Q: The target is a YkgJ family cysteine cluster protein from Bacillota.

Target sequence: MNTAYIYLQLYKLFDDVTPVPVDCGQLCDKACCKGDDSGMFLFPGEKEVFNLLNPDWVRIEKTDFTYDYNGKTYTTPIAMCQGYCDRYQRPLACRIFPLTPYLDKSGHMDIIVDPRAKGVCPMAKGFYLEDFDAVFIKNIKKAFSLLMKNKQFKAFMVEYSKYLDEFKRFYK

Starting minibinder: NYNFDVDSDSIDIDLLIDYLRNVFGGGPEDPVDDWDTDSPDVQELIRDMVRDYVRLMRRLAQQ

Modelled complex:
């Protein structure tokens, strides 16, 4: 319950902020919001937002991505868009697309272009991090620096960053 | 029993944390102790969250 409300507060950081000054829904979000094969990982505790709101446009499914925390193995859920989405109910991964948090081997949290986005998003193919809106970058840093103050989120980020490393090998 | 002045910027953070433990109650999958509640950034987030919730509950009680 507590973490669900924290995600709802973090979502507000992206209500009026987009990756670039143009409508990104026409550039990148089209693939995220349409088709049964499109989905976004939910961060630790985030699925409780969707249990609370119970929106009709999303289906929550399990993935084979797991991480260990406090002696338990957690399975990461994925939010699958079902033909449309409510801009104000979108998961955090969708709000920050095509960027994603990344934890390097020294334990430093970075923001990177998501290697999974390079096959579908023109901004991911052609943009460096400095090409994105400065407020967008600042708000991503704020959101994930807050989430890193949660122990379970830290444990997720270690495994999530290894997972992203596998994709980096395919897209250089 | 918690009576917050939601219009005050000086709500005691220890009272808010106690509210989260006893009213919201994190189960085994969402314990408040997983959060660094000594962090000023986390405390600010807690204040905003509880204010929004209390304002909502007061609106529902007036119906």
């Amino acid at each position: 319950m507590n973490t669900a409300y924290i995600y709802l507060q973090l979502y507000k950081l992206f209500d009026d902020v987009t990756p670039v000054p143009v409508d990104c829904g026409q550039l990148c979000d089209k693939a995220c919001c349409k088709g049964d094969d499109s989905g976004m990982f939910l961060f630790p505790g985030e699925k409780e937002v969707f249990n609370l709101l119970n929106p009709d446009w999303v289906r929550i499914e399990k993935t084979d991505f797991t991480y260990d925390y406090n002696g338990k193995t957690y399975t990461t859920p994925i939010a699958m868009c079902q033909g449309y989405c409510d801009r104000y109910q979108r998961p955090l991964a969708c709000r920050i697309f095509p960027l994603t948090p990344y934890l390097d081997k020294s334990g430093h949290m970075d923001i990177i272009v998501d290697p999974r986005a390079k096959g579908v998003c023109p901004m991911a193919k052609g943009f460096y991090l400095e090409d994105f809106d400065a407020v967008f970058i600042k708000n991503i840093k704020k959101a994930f620096s807050l989430l890193m103050k949660n122990k379970q989120f830290k444990a997720f980020m270690v495994e999530y960053s290894k997972y992203l490393d596998e994709f980096k090998r395919f897209y250089k | 029993n918690y009576n917050f002045d939601v219009d005050s910027d000086s709500i005691d953070i220890d009272l808010l944390i106690d509210y989260l433990r006893n009213v919201f109650g994190g189960g085994p999958e969402d314990p408040v102790d997983d959060w660094d509640t000594d962090s000023p950034d986390v405390q600010e987030l807690i204040r905003d969250m509880v204010r929004d919730y209390v304002r909502l509950m007061r609106r529902l009680a007036q119906q």

A: All structures and effects of sequence changes discussed here are computed predictions, not measurements.

Q: In the first round, how does proline in place of binder Leu45 rank against the starting parent?

A: Below it in predicted binding. Leu45, in the second helix, rests against target Ile6 and Gln9. The variant has no reliably modelled pose, perhaps because proline disrupts the helix.

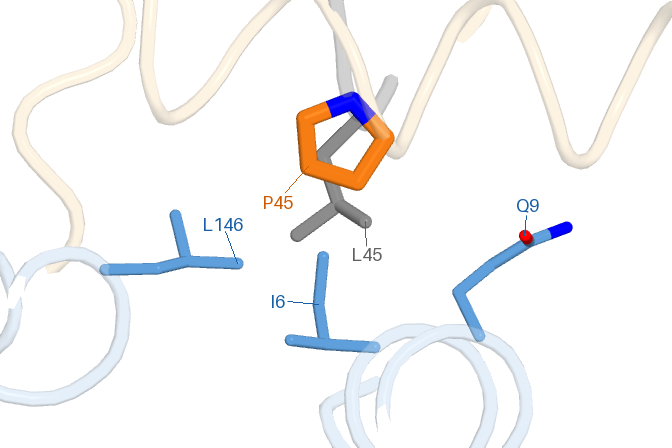
Proline in place of Leu45 near target Ile6, Gln9 and Leu146, with the old side chain gray, the new orange and target residues blue. Here and below, any dashes link polar atoms that lie close in one sampled model; some don't hold up in repeat predictions, and the text doesn't count them.

Q: Are methionine in place of Leu20 and valine in place of Met49 expected to increase affinity?

A: Yes, an increase is expected, and this becomes the parent. In the first helix, Leu20 only grazes target Asn2, whereas Met20 meets target Met1. In the second, Val49 keeps target Tyr5 and adds Ile6 and Gln9, while binder Asp48 gains a backbone hydrogen bond to Gln9. The helices may fit more snugly, but neither replacement can be credited alone.

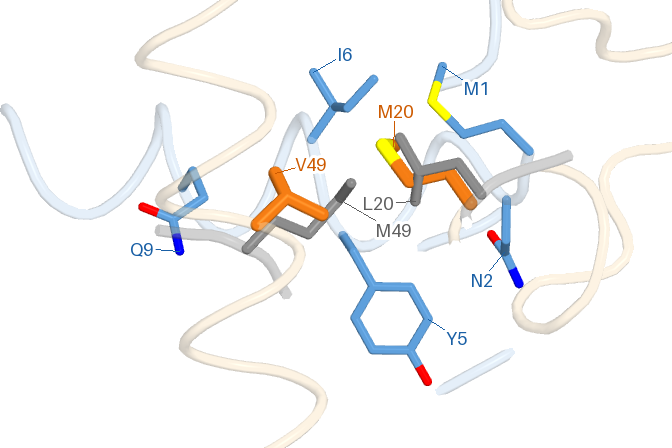
Methionine in place of Leu20 and valine in place of Met49, with target Met1, Asn2, Tyr5, Ile6 and Gln9.

Q: Would leucine in place of Asp30 bind better or worse?

A: Better, by prediction, so it is carried forward. Asp30, in the binder's loop, hydrogen-bonds to the target backbone from Met1 to Thr3. Leucine instead nestles among target Thr3, Tyr7, Pro44, Asn150, Gln152 and Phe153, a partly nonpolar patch that plausibly suits an uncharged residue. Binder Glu29 also gains contacts.

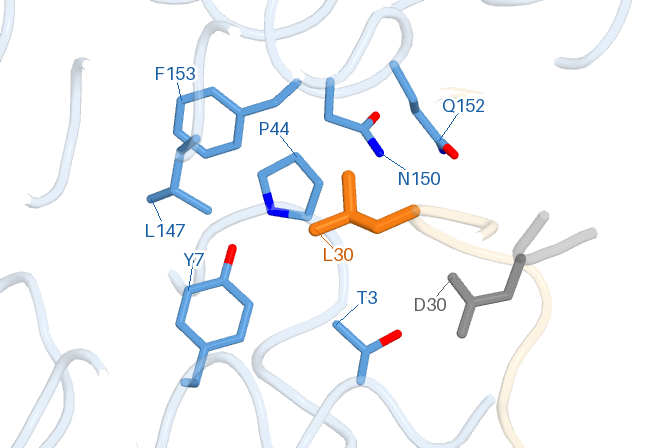
Leucine in place of Asp30 near target Tyr7, Pro44 and Phe153, with the old binder laid onto the new pose.

Q: Is glycine in place of Phe24 a gain-of-affinity replacement?

A: No, predicted affinity is unchanged. The first helix loses the ring's packing against target Met1 and Tyr5, but binder Tyr19, Met20 and Val49 form new contacts with Met1, which may compensate.

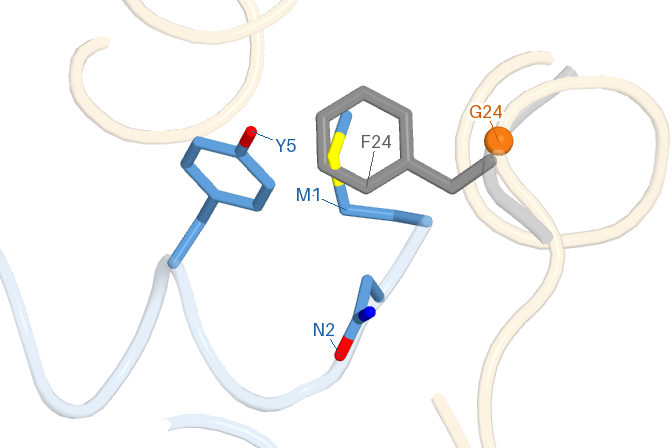
Glycine in place of Phe24, with target Met1, Asn2 and Tyr5.

Q: Would aspartate in place of Glu29 improve our hit?

A: No, it is a predicted lateral move. The shorter loop residue gives up target Pro44 and Tyr74, but stays in touch with Thr3 and Gly45 and hydrogen-bonds to Gln152.

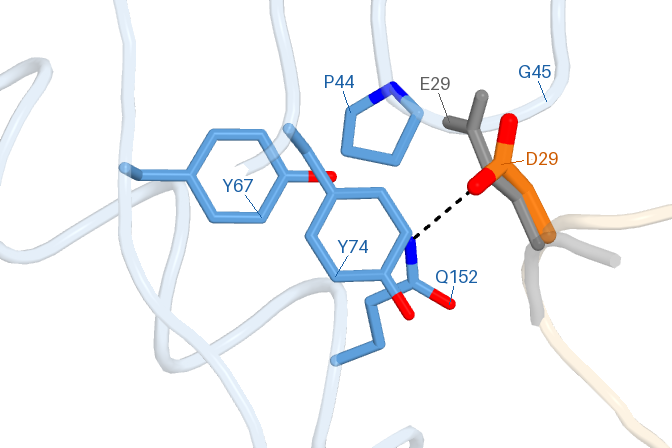
Aspartate in place of Glu29, with target Pro44, Gly45, Tyr74 and Gln152.

Q: With serine in place of Leu30, is binding increased, decreased or unchanged?

A: Unchanged in the prediction. Serine keeps the backbone hydrogen bond to target Gln152 but loses leucine's packing. This suggests that the earlier gain owes more to removing aspartate than to adding nonpolar bulk.

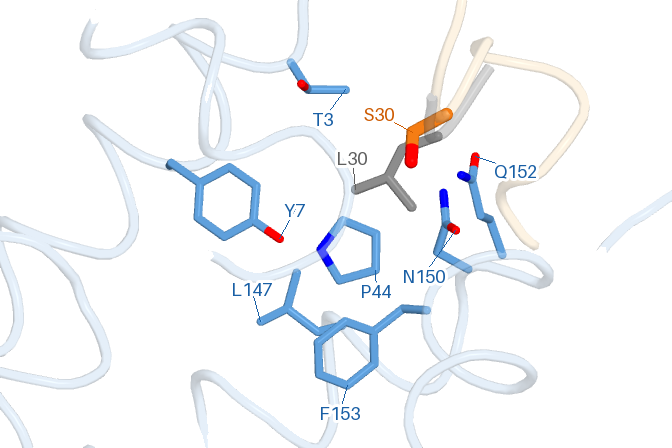
Serine in place of Leu30, with target Tyr7, Pro44, Gln152 and Phe153.

Q: Where does tryptophan in place of Phe24 rank?

A: Level with the parent in predicted binding. The larger ring still lies against target Tyr5 and trades Met1 for Asn2, with no apparent benefit.

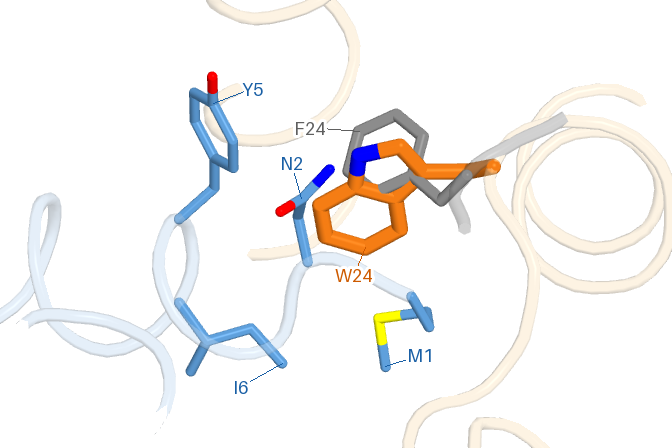
Tryptophan in place of Phe24, with target Met1, Asn2 and Tyr5.

Q: Should tryptophan in place of Phe24 together with asparagine in place of Leu30 raise affinity?

A: No change is expected. Trp24 covers target Met1 and Tyr5, while Asn30 makes no lasting contact and binder Glu29 loses some of its own. Leucine's packing again looks dispensable.

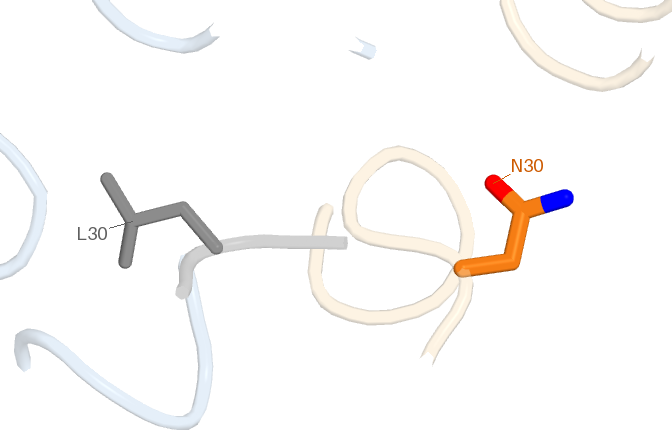
Asparagine in place of Leu30, with the old binder laid onto the new pose and no target residue close enough to draw.

Q: Would tyrosine in place of Phe24 plus isoleucine in place of Leu56 bind better or worse?

A: Neither; predicted binding is about the same. Tyr24 keeps target Tyr5 and hydrogen-bonds to the Asn2 backbone, but lets go of Met1. Ile56, in the second helix, leans on Tyr5, which leucine only brushes.

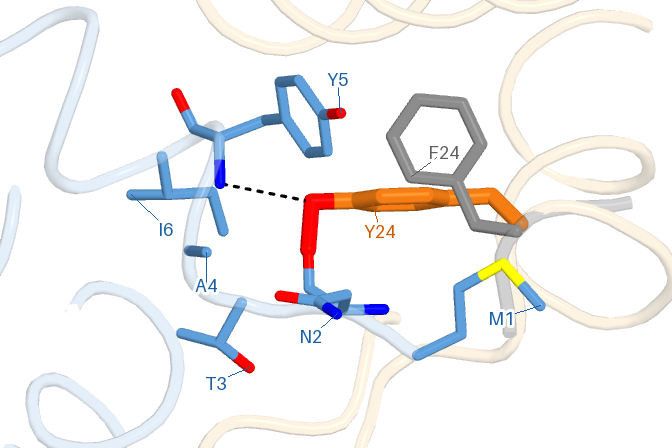
Tyrosine in place of Phe24, with target Met1, Asn2 and Tyr5.

Q: Does glutamate in place of Asp41 gain affinity?

A: No, computed affinity is unchanged. Asp41, early in the second helix, touches target Leu146 and forms a salt bridge with Lys149. Glutamate hardly engages either, and binder Ser39 loses its hydrogen bond to Lys149, so these links appear nonessential.

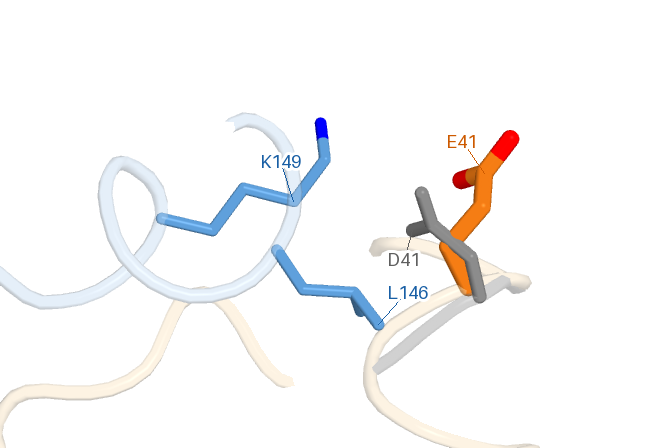
Glutamate in place of Asp41, with target Leu146 and Lys149.

Q: Would phenylalanine in place of Asp34 improve on the parent?

A: No, a setback is predicted. This loop position keeps its backbone hydrogen bond with target Lys151, but loses its packing there and its hydrogen bond to target Tyr69. A small, acidic side chain may better suit a site beside a hydroxyl and a positive charge.

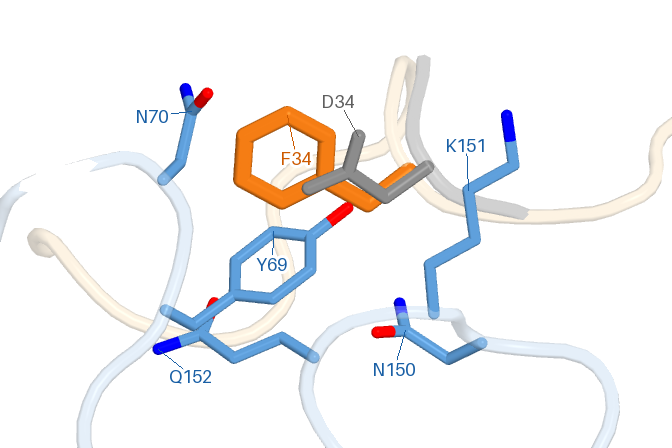
Phenylalanine in place of Asp34, with target Tyr69 and Lys151.

Q: How would you classify binding with glutamate in place of Asp36?

A: Unchanged, as modelled. This loop residue bonds to target Lys149 backbone to backbone, which either side chain allows. Glutamate's added packing there brings no evident gain.

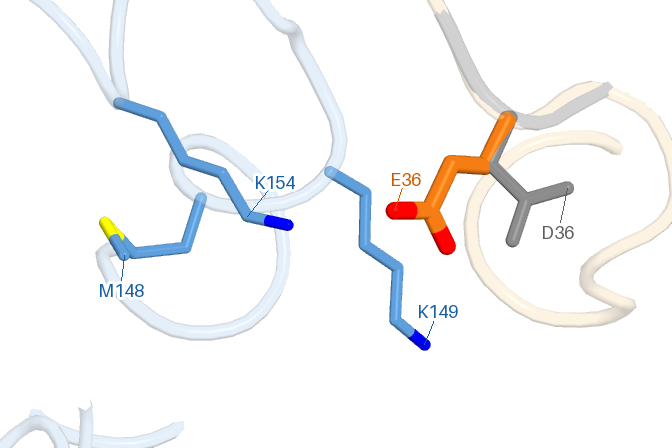
Glutamate in place of Asp36, with target Met148, Lys149 and Lys154.

Q: How does serine in place of Trp35 rank?

A: Far below the parent in predicted binding. Trp35 reaches from the loop to target Ile6, Leu147 and Asn150. With serine, no dependable pose emerges, suggesting that the large ring anchors the binder on this largely hydrophobic patch.

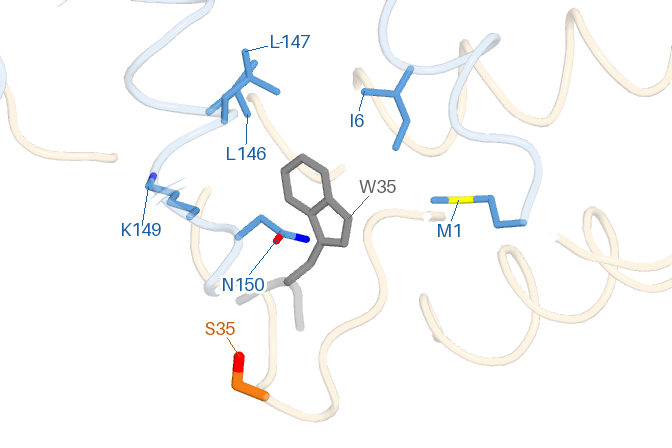
Serine in place of Trp35, laid onto the parent's pose, with target Ile6, Leu147 and Asn150.

Q: Is asparagine in place of Asp41 expected to increase affinity?

A: No, it should stay about the same. The salt bridge and binder Ser39's hydrogen bond to target Lys149 both disappear, again without apparent cost.

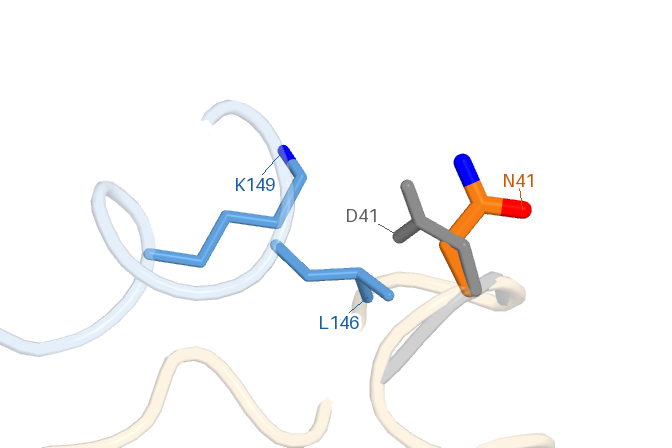
Asparagine in place of Asp41, with target Leu146 and Lys149.

Q: Would glutamate in place of Ser39 with tryptophan in place of Asp41 bind better or worse?

A: Far worse, by prediction. In the loop, Glu39 forms a salt bridge with target Lys149, while Trp41 leaves that lysine and lies against target Ser145 and Leu146. Binder Asp34 loses its packing against target Lys151. These contacts do not explain so large a drop, and this round isolates neither replacement.

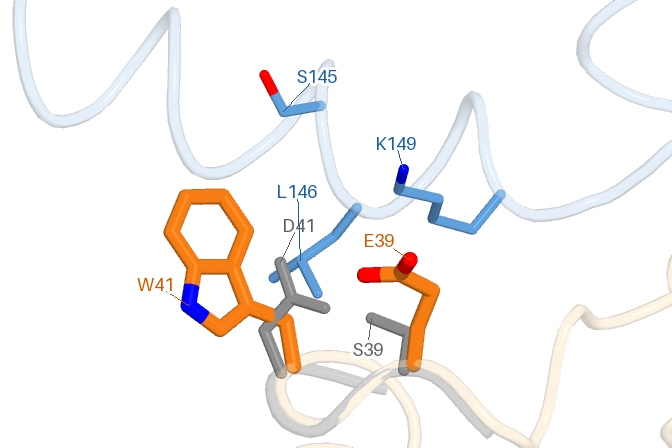
Glutamate in place of Ser39 and tryptophan in place of Asp41, with target Ser145, Leu146 and Lys149.

Q: Is methionine in place of Phe24 a gain-of-affinity replacement?

A: Yes, predicted affinity improves, making this the parent. Met24 fits against target Met1, Asn2 and Tyr5. Binder Met20 gains a backbone hydrogen bond to Asn2, and binder Glu29 bonds to target Tyr67. A flexible chain may follow this end of the target better than rigid rings, while supplying packing that glycine cannot.

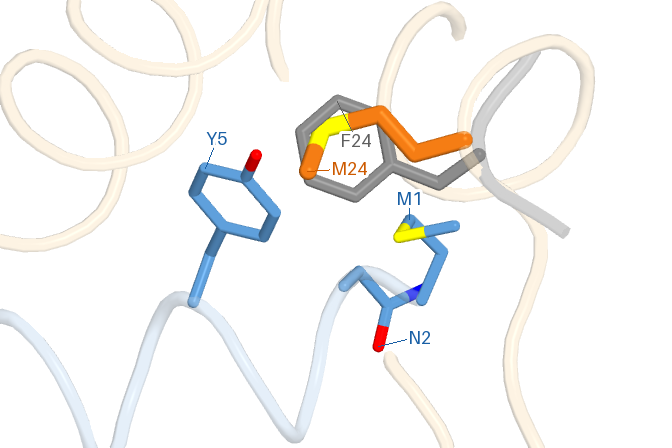
Methionine in place of Phe24, with target Met1, Asn2 and Tyr5.

Q: Would aspartate in place of Glu29 and asparagine in place of Asp34 improve our hit?

A: No, this round is a predicted setback. Asp29 loses target Thr3, Pro44, Tyr67 and Gln152. Asn34 still hydrogen-bonds to target Tyr69 and adds Gln152, but no longer packs against Lys151. Since Asp29 alone is neutral in an earlier parent, the lost charge at position 34 may matter, though either replacement could contribute.

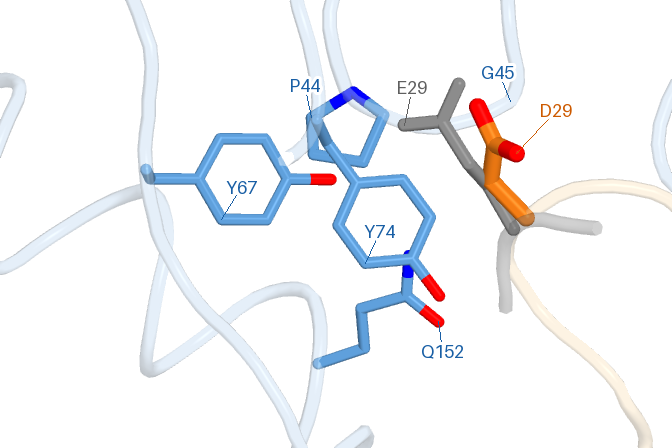
Aspartate in place of Glu29, with target Pro44, Tyr67, Tyr74 and Gln152.

Q: Does aspartate in place of Ser10 leave binding increased, decreased or unchanged?

A: Unchanged, as computed. Neither residue at this binder loop position makes persistent contact with the target.

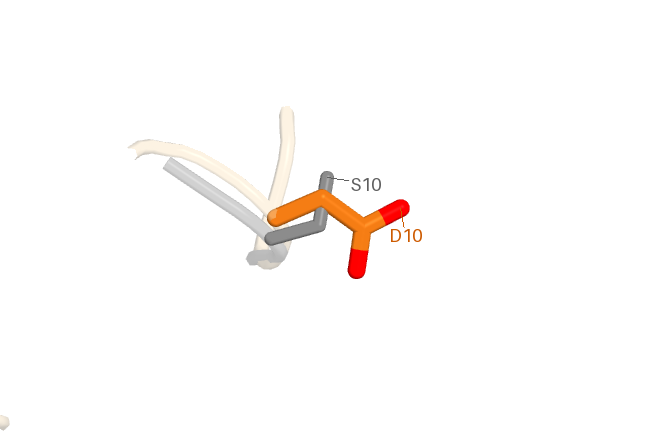
Aspartate in place of Ser10, with no target residue close enough to draw.

Q: Which design ranks highest overall?

A: The one carrying Met20, Met24, Leu30 and Val49. It is predicted to bind far better than the start, with a confidently modelled interface.

Its sequence: NYNFDVDSDSIDIDLLIDYMRNVMGGGPELPVDDWDTDSPDVQELIRDVVRDYVRLMRRLAQQ

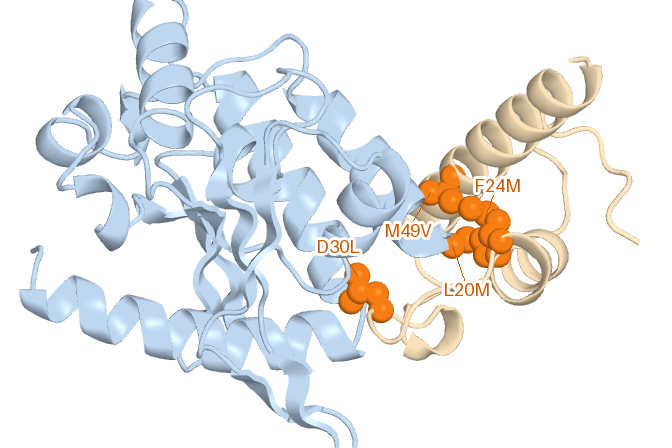
The final complex, with the target pale blue, the binder pale orange and side chains that differ from the start as orange spheres.

Q: What does this target want from a binder?

A: The predictions favor a large hydrophobic anchor at binder position 35, against target Ile6 and Leu147, and aspartate at 34, beside target Tyr69 and Lys151. Along the target's first residues, they favor flexible methionine at binder position 24, the Met20 and Val49 pair, and helix-friendly leucine at 45. Binder position 30 seems to need an uncharged residue more than a large one, while 36 and 41 tolerate conservative replacements.

They disfavor proline at 45, serine at 35, phenylalanine at 34 and aspartate at 30, as well as pairing Glu39 with Trp41 or Asp29 with Asn34.